# Tuning a nanobody against a CesT family chaperone

A leucine on a helix of the target sat in the middle of the modelled binding site, ringed by nonpolar side chains from a 117-residue nanobody. The target was a Tir chaperone protein (CesT) family protein from Lonsdalea.

Target sequence: MTESRLIDVENGAAFIAAMNRQQPTRWLAQSGIELRFQFGELDGWALELSIEPGRQYPGLLRQILSRRYDRDAETEGAHIFLRETNVLTIGWLLRQPAVEYPQVVRELFQLAGVECEALERTD

Starting nanobody sequence: QLQLVESGGGLVQAGGSMRLSCAASGSVPNYLTGWHRQAPGKQRELVAAIIGGITFYDDSVKGRFTISRDNTKNTVYLQMNSLKVEDTAVYYCARLGLGRGRYELYWGQGTQVTVSS

Modelled complex:
């Protein structure tokens, strides 16, 4: 059985709306930059940002680690791993469903050094 | 369960070289592996890290230390050149992994590096 089906969304505001509904979702935010929100193997919601090889550069890890320093607790810090053989992924395990989702998403973009589009809508 | 074993430490003259090894008991190449060090009376600090082909170096060691990985041996190395007395510390290998349903840093026992002038 595959994990929860991911619903594709086209922008940041739609991604936040899906998170608020606790709907597994995927957002190709930029070429080579993808976000996912899904219920994962840690019995919690995981929010992840993935960076394809074409967007990776020699100083990327330094940038991620320098910003991660302020969150060094294992359970509260960003996790870092490779999806597949070469897609660098950073993420959070979200322990509480009532978090400020836009802020957490902005933090992932900041960790990755990627500009984040506006996440608010007139909804 | 992931276990990490460091080796390669010892006594070396300033200006010399040394290579540390961190062997892992599990085959999980997809997670960040780092070398940390702790000098007497100081906090443990990250020195270098590697994930896939991407590396990080603290400014104090950049250009002198090289971190690398041998996937066939599930081993991460730290090549230390142009060693200085201030590099004296216990060096720890650490690896982020999944344990007990959560992400944890796994630490080795540490290996002493002593640089004499």
């Amino acid at each position: 059985m595959t994990e929860s089906r991911l619903i594709d969304v086209e922008n940041g505001a739609a991604f936040i709306a899906a998170m608020n509904r606790q709907q597994p979702t995927r957002w190709l935010a930029q070429s080579g930059i993808e976000l996912r929100f899904q219920f994962g193997e840690l019995d919690g919601w995981a929010l992840e940002l993935s960076i394809e090889p074409g967007r990776q550069y020699p100083g990327l890890l330094r940038q991620i680690l320098s910003r991660r320093y302020d969150r060094d607790a294992e359970t509260e810090g960003a996790h870092i791993f490779l999806r597949e053989t070469n897609v660098l992924t950073i993420g959070w395990l979200l322990r509480q469903p009532a978090v400020e989702y836009p802020q957490v998403v902005r933090e992932l973009f900041q960790l990755a050094g990627v500009e984040c589009e506006a996440l608010e809508r007139t909804d | 369960q992931l276990q990490l074993v460091e080796s390669g430490g010892g006594l070396v003259q300033a200006g010399g070289s040394m290579r540390l090894s961190c062997a892992a008991s599990g085959s999980v190449p997809n997670y960040l592996t780092g070398w940390h060090r702790q000098a007497p009376g100081k906090q443990r600090e990250l020195v270098a890290a590697i994930i896939g082909g991407i590396t990080f170096y603290d400014d104090s060691v950049k250009g002198r230390f090289t971190i690398s990985r041998d996937n066939t041996k599930n081993t991460v190395y730290l090549q230390m050149n142009s060693l200085k007395v201030e590099d004296t510390a216990v060096y720890y290998c650490a690896r982020l992994g999944l344990g007990r349903g959560r992400y944890e840093l796994y630490w080795g026992q540490g290996t002493q590096v002593t640089v004499s002038s």

All structures here were computed, and all outcomes were judged from those predicted interfaces rather than measured. Numbering runs sequentially along each chain and follows no antibody scheme.

That leucine, target L61, touched binder L32 in CDR1 and I51, I54 and F56 in CDR2. Beside it, target R62 formed a salt bridge with binder D59, while target strand residues H79 to L82 met parts of all three CDR loops. Each design below made one change to the working design, meaning the best one so far.

## E104->R

Binder E104, in CDR3, had no lasting contact with the target, and arginine reversed its charge. In the predictions, E104->R appeared inconsequential for binding. R104 only grazed target E74, probably too loosely for the opposite charges to matter. The starting sequence remained the working design.

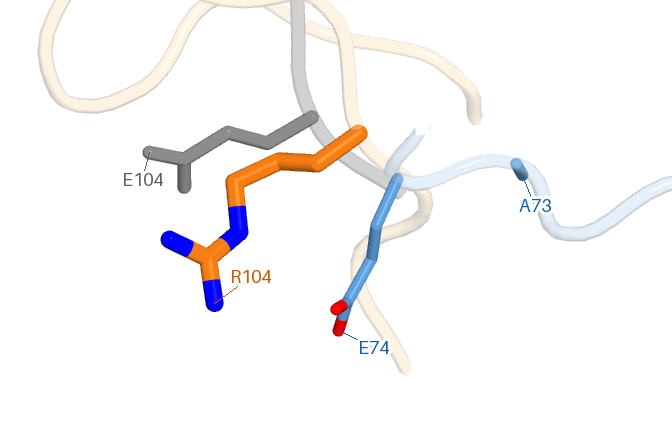
E104->R is shown near target A73 and E74, with the old side chain in gray, the new one in orange and target residues in blue. The close-ups each come from a single predicted structure, whose polar contacts are dashed; the text counts only contacts that most of the models share.

## P29->Y

Binder P29, in CDR1, also lacked a steady partner on the target. The predicted effect of P29->Y on binding was favorable. Y29 lay against target L82 and hydrogen-bonded to target N86. Tyrosine offers a nonpolar ring with a polar tip, which likely suited this pair of neighbors. The change entered the working design.

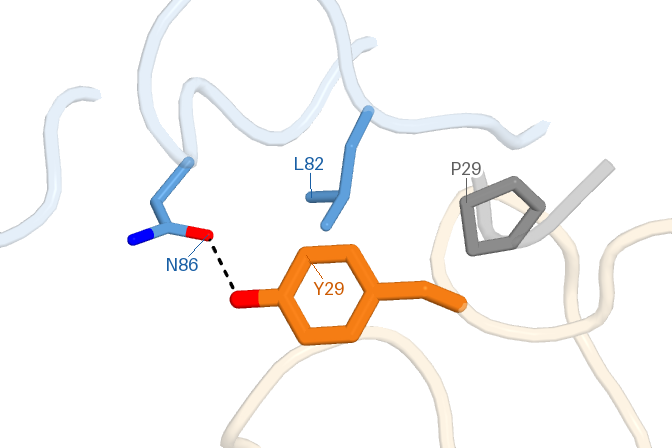
P29->Y is shown with target L82 and N86.

## L32->D

Binder L32, in CDR1, rested against target L61 and I80. With L32->D, the complex was expected to form far less readily. No reliable bound arrangement emerged, so there were no new contacts to read. A plausible cause was the cost of stripping water from a charged group between nonpolar side chains. L32 was kept.

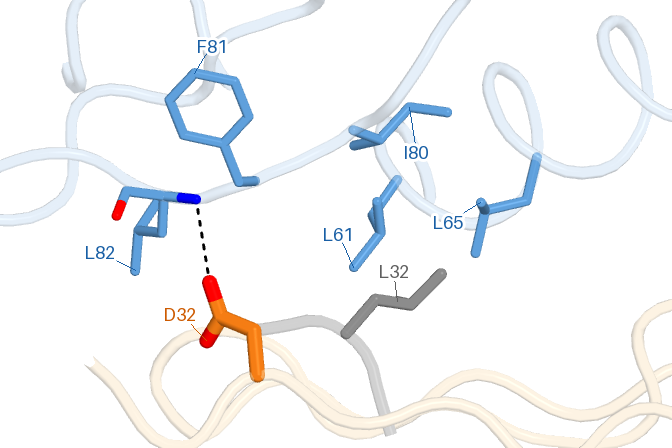
L32->D is shown with target L61, L65, I80, F81 and L82.

## I51->L

Binder I51, in CDR2, nestled among target L61, I80, F81, L82 and L88. Our calculations indicated that I51->L strongly disfavored complex formation. L51 kept the strand contacts but lost target L61, and binder N30 no longer leaned on target L82. Leucine matches isoleucine in size but branches farther from the backbone, so shape probably mattered here. I51 stayed.

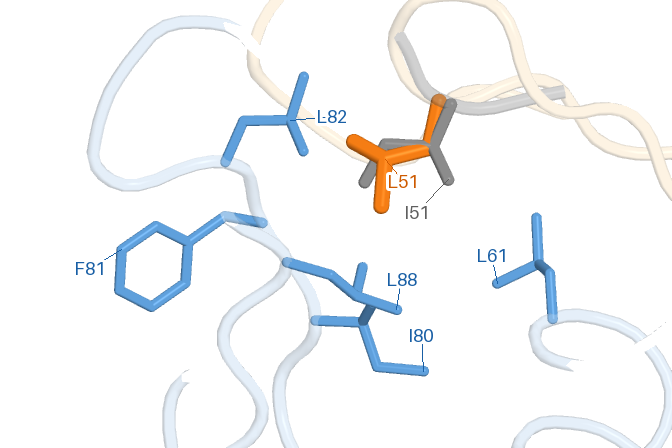
I51->L is shown among target L61, I80, F81, L82 and L88.

## A49->Y

Binder A49, in CDR2, only brushed target L61 and L65. A49->Y appeared highly detrimental to predicted binding. Y49 made fuller contact with target L65, but binder L32 lost its hold on target I80. The large ring may have crowded its neighbors, gaining one contact at the expense of a more useful one. The working design kept alanine.

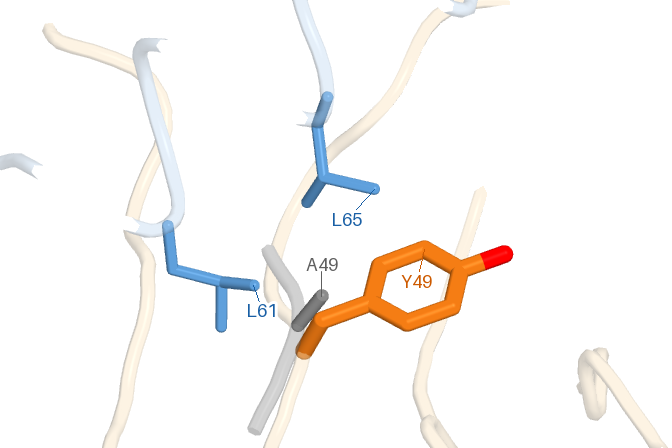
A49->Y is shown beside target L61 and L65.

## L32->V

This design put the shorter valine in place of binder L32, which spanned target L61 and I80. The computed effect on binding was severely detrimental. V32 still reached I80 but no longer met L61. Nonpolar character alone was apparently not enough without the length to bridge helix and strand, and the change was dropped.

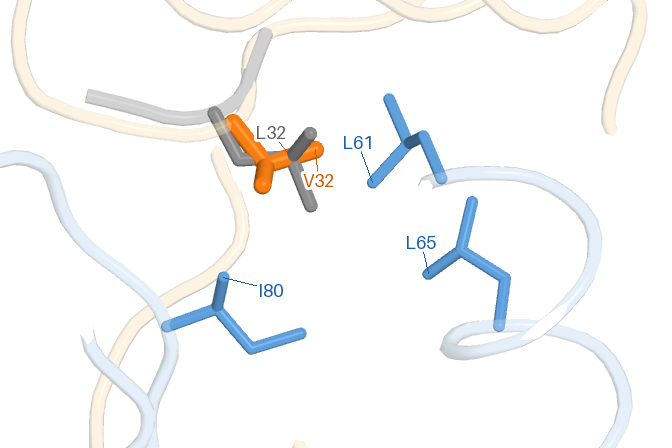
L32->V is shown with target L61, L65 and I80.

## F56->L

Binder F56, in CDR2, lay along target helix residues L61, R62 and L65. After F56->L, the complex was predicted to form less readily. L56 retained only R62, and the nanobody shifted on the target. Leucine probably could not cover the helix as the broad, flat ring had. F56 was retained.

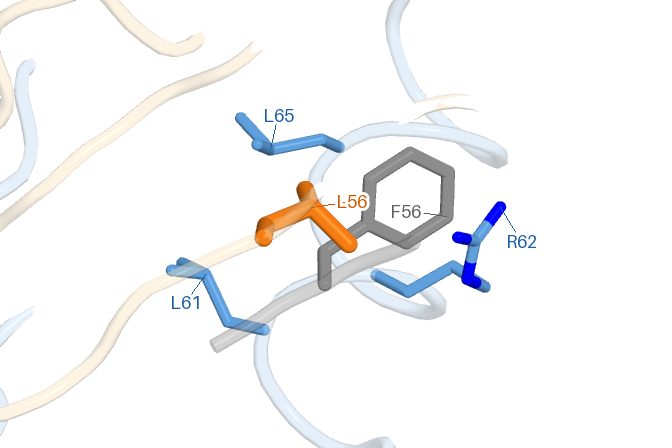
F56->L is shown against target L61, R62 and L65.

## F56->V

Valine next replaced binder F56 at its seat on target L61, R62 and L65. The calculations indicated that F56->V disfavored complex formation. V56 touched L61 and R62 but missed L65, and the binding orientation moved. Both smaller side chains had lost L65, suggesting that reaching it helped to seat the nanobody. The working design was unchanged.

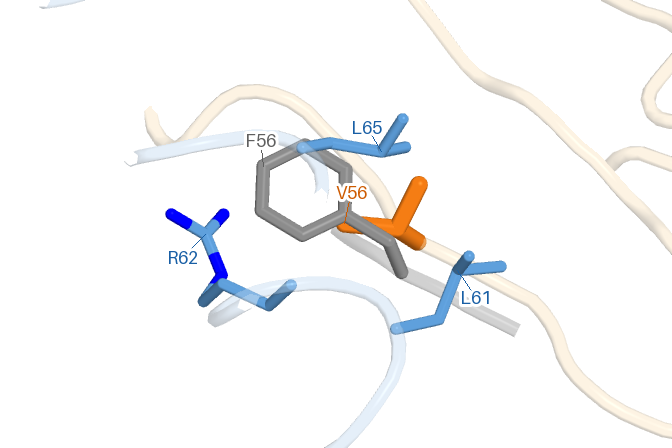
F56->V is shown against target L61, R62 and L65.

## L32->Y

Tyrosine brought an aromatic ring and a hydroxyl to the spot where binder L32 met target L61 and I80. In the models, L32->Y appeared very harmful to binding. The nanobody could not be placed with confidence, so contacts offered no explanation. Either the bulk or a buried hydroxyl could have been responsible. Leucine remained.

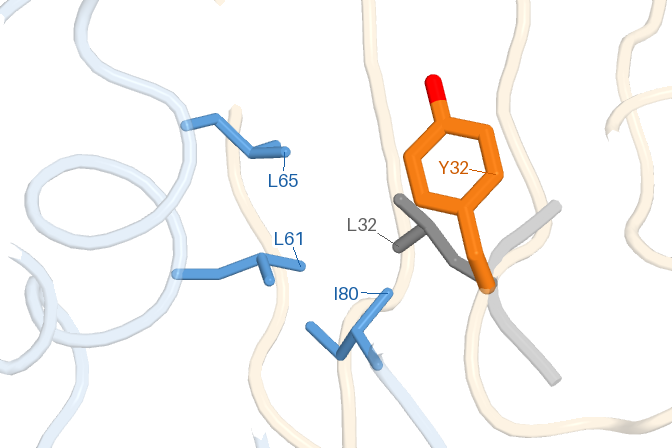
L32->Y is shown near target L61, L65 and I80, with the variant laid onto the earlier design's pose.

## L32->F

Phenylalanine, the same ring without the hydroxyl, then replaced binder L32 against target L61 and I80. Its predicted effect on binding was strongly detrimental. Again no dependable complex emerged. Since both aromatic residues fared badly, ring size or shape was a likelier problem than the hydroxyl. The working design kept L32.

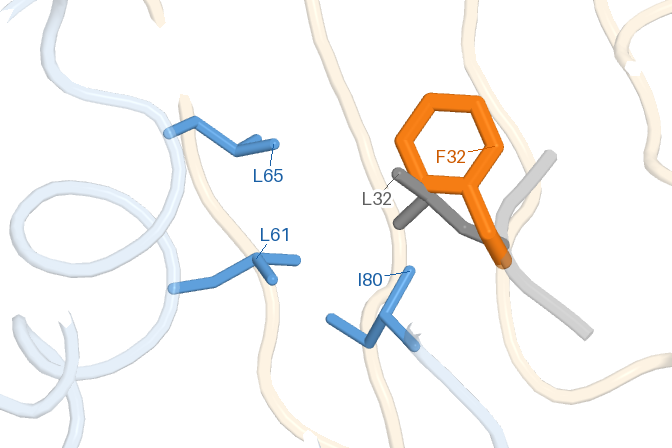
L32->F is shown near target L61, L65 and I80, with the variant laid onto the earlier design's pose.

## Y103->K

Binder Y103, in CDR3, leaned on target H79 in the working design. With Y103->K, the complex was expected to form about as readily as before. K103 found no steady partner, which suggested that the tyrosine's contact had contributed little. The change was not carried forward.

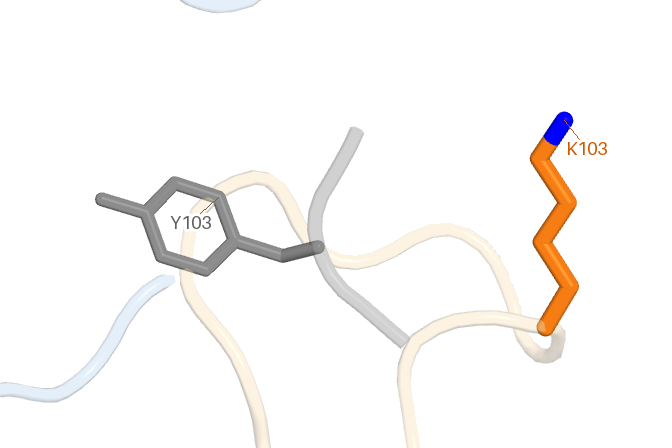
Y103->K is shown with the old binder laid onto the new pose and no target residue close enough to be drawn.

## F56->W

Tryptophan enlarged the ring with which binder F56 covered target L61, R62 and L65. Our calculations indicated that F56->W worked against complex formation. W56 touched the same residues, so the contacts did not explain the result. With smaller and larger replacements all falling behind, phenylalanine may simply have fitted this surface most closely, and it stayed.

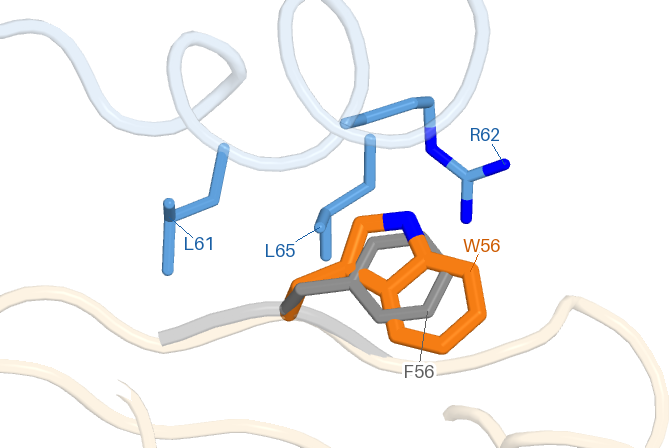
F56->W is shown against target L61, R62 and L65.

## I50->R

Binder I50, in CDR2, made only glancing contact with target L61. I50->R appeared beneficial to predicted binding. R50 likewise just skimmed L61, while binder I54 gained a contact with target L60. The arginine's own contacts did not account for the benefit, which may have come from a small adjustment of the loop. R50 joined Y29 in the working design.

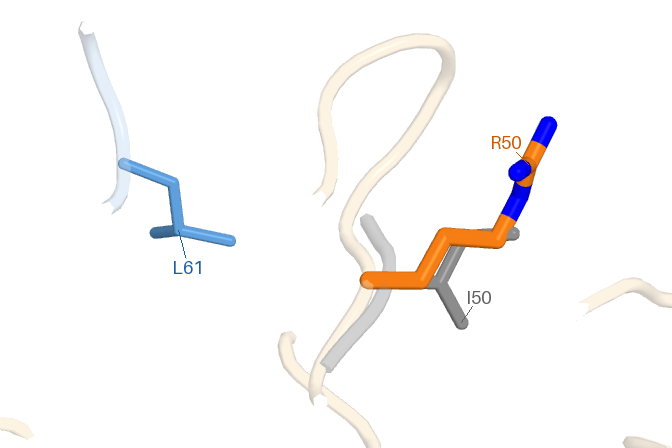
I50->R is shown near target L61.

## Y57->W

Binder Y57, in CDR2, hydrogen-bonded to target R62 through its backbone. The modelled effect of Y57->W on binding was highly detrimental. The hydrogen bond survived, but the nanobody moved. Binder L96 gained contact with target I80, while binder I54 lost target L60 and binder L98 lost target I64 and I80. The larger ring probably acted indirectly, unsettling contacts as far away as CDR3. Y57 was kept.

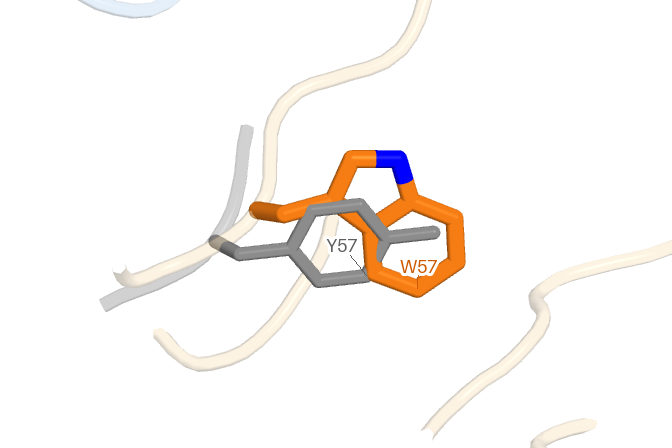
Y57->W is shown with no target residue close enough to be drawn.

## I51->L alongside R50

With arginine now next door, leucine again replaced binder I51, which still touched target L61, I80, F81, L82 and L88. The complex was predicted to form far less readily. This time the model gave no trustworthy placement. The preference for isoleucine's shape seemed to hold with either neighbor at position 50, and I51 remained.

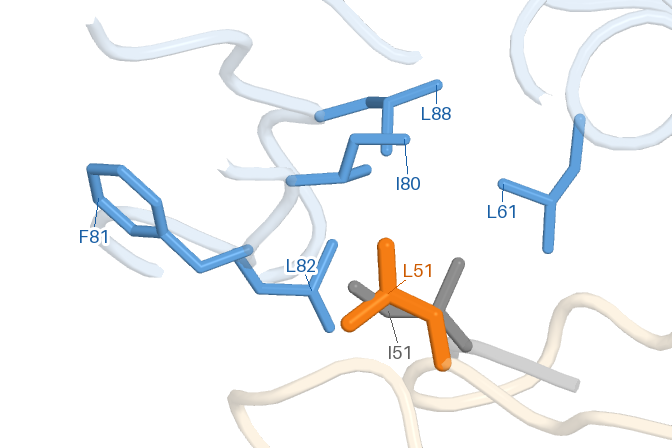
I51->L is shown with target L61, I80, F81, L82 and L88.

## I54->L

Binder I54, in CDR2, sat against target L60 and L61 in the working design. Our calculations indicated that I54->L favored complex formation. L54 kept L61 and exchanged L60 for target Q56, while a salt bridge between binder R102 and target E76 disappeared. Leucine's branching may have fitted better where the target's loop met its helix, enough to outweigh that loss. The change was carried forward.

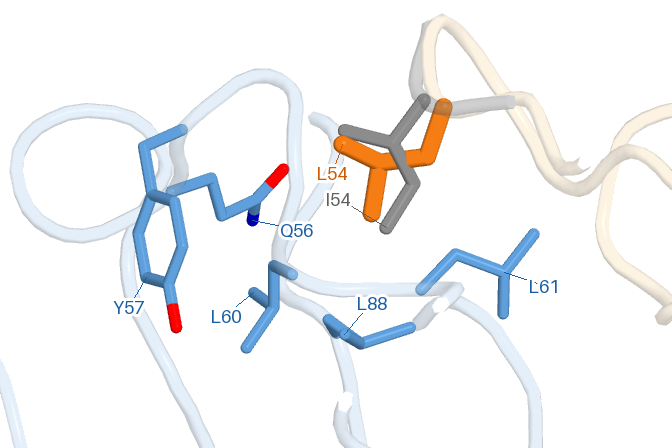
I54->L is shown with target Q56, Y57, L60, L61 and L88.

## P29->Y/I50->R/I54->L

The best design overall carried P29->Y/I50->R/I54->L. Its predicted binding was far better than that of the starting nanobody, and its interface was modelled with confidence.

Final nanobody sequence: QLQLVESGGGLVQAGGSMRLSCAASGSVYNYLTGWHRQAPGKQRELVAARIGGLTFYDDSVKGRFTISRDNTKNTVYLQMNSLKVEDTAVYYCARLGLGRGRYELYWGQGTQVTVSS

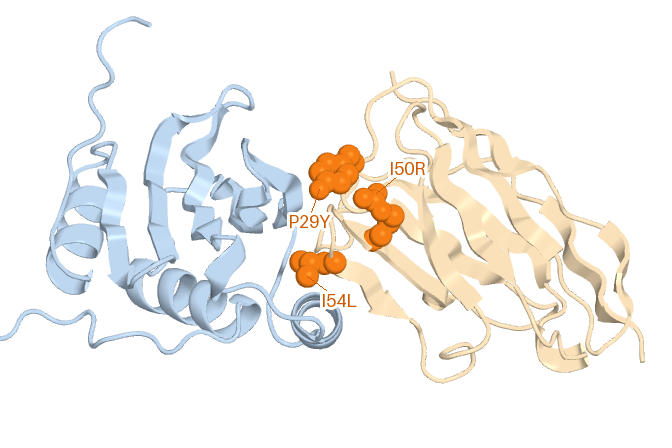
The whole final complex is shown with the target in pale blue, the binder in pale orange and the side chains of P29->Y/I50->R/I54->L as orange spheres.

## What this target wants from a binder

The predictions favored closely fitted nonpolar side chains around target L61 and the neighboring strands. Binder L32 bridged target L61 and I80, and charged, shorter or aromatic replacements were all much worse. Binder position 51 called for isoleucine over leucine, and position 56 for phenylalanine along target L61, R62 and L65. Position 54 preferred leucine to isoleucine, so the same small swap had opposite effects within one loop.

Around this core, the models favored binder Y29, reaching target L82 and N86, and binder R50, whose benefit seemed indirect. The final interface also included hydrogen bonds from the backbones of binder N30, Y57, G97 and L98 to target L82, R62, R68 and A78, respectively. Binder D59 paired with target R62, and binder L98 settled among target residues including I64, I80 and I90, though no design tested either binder residue directly. Positions 103 and 104 were indifferent to the single change tried at each.

The predictions argued against bulky rings at binder positions 32 and 49, tryptophan at 56 or 57, smaller side chains at 32 or 56, and a negative charge at 32. They favored keeping the shapes of L32, I51 and F56 intact and refining the positions around them.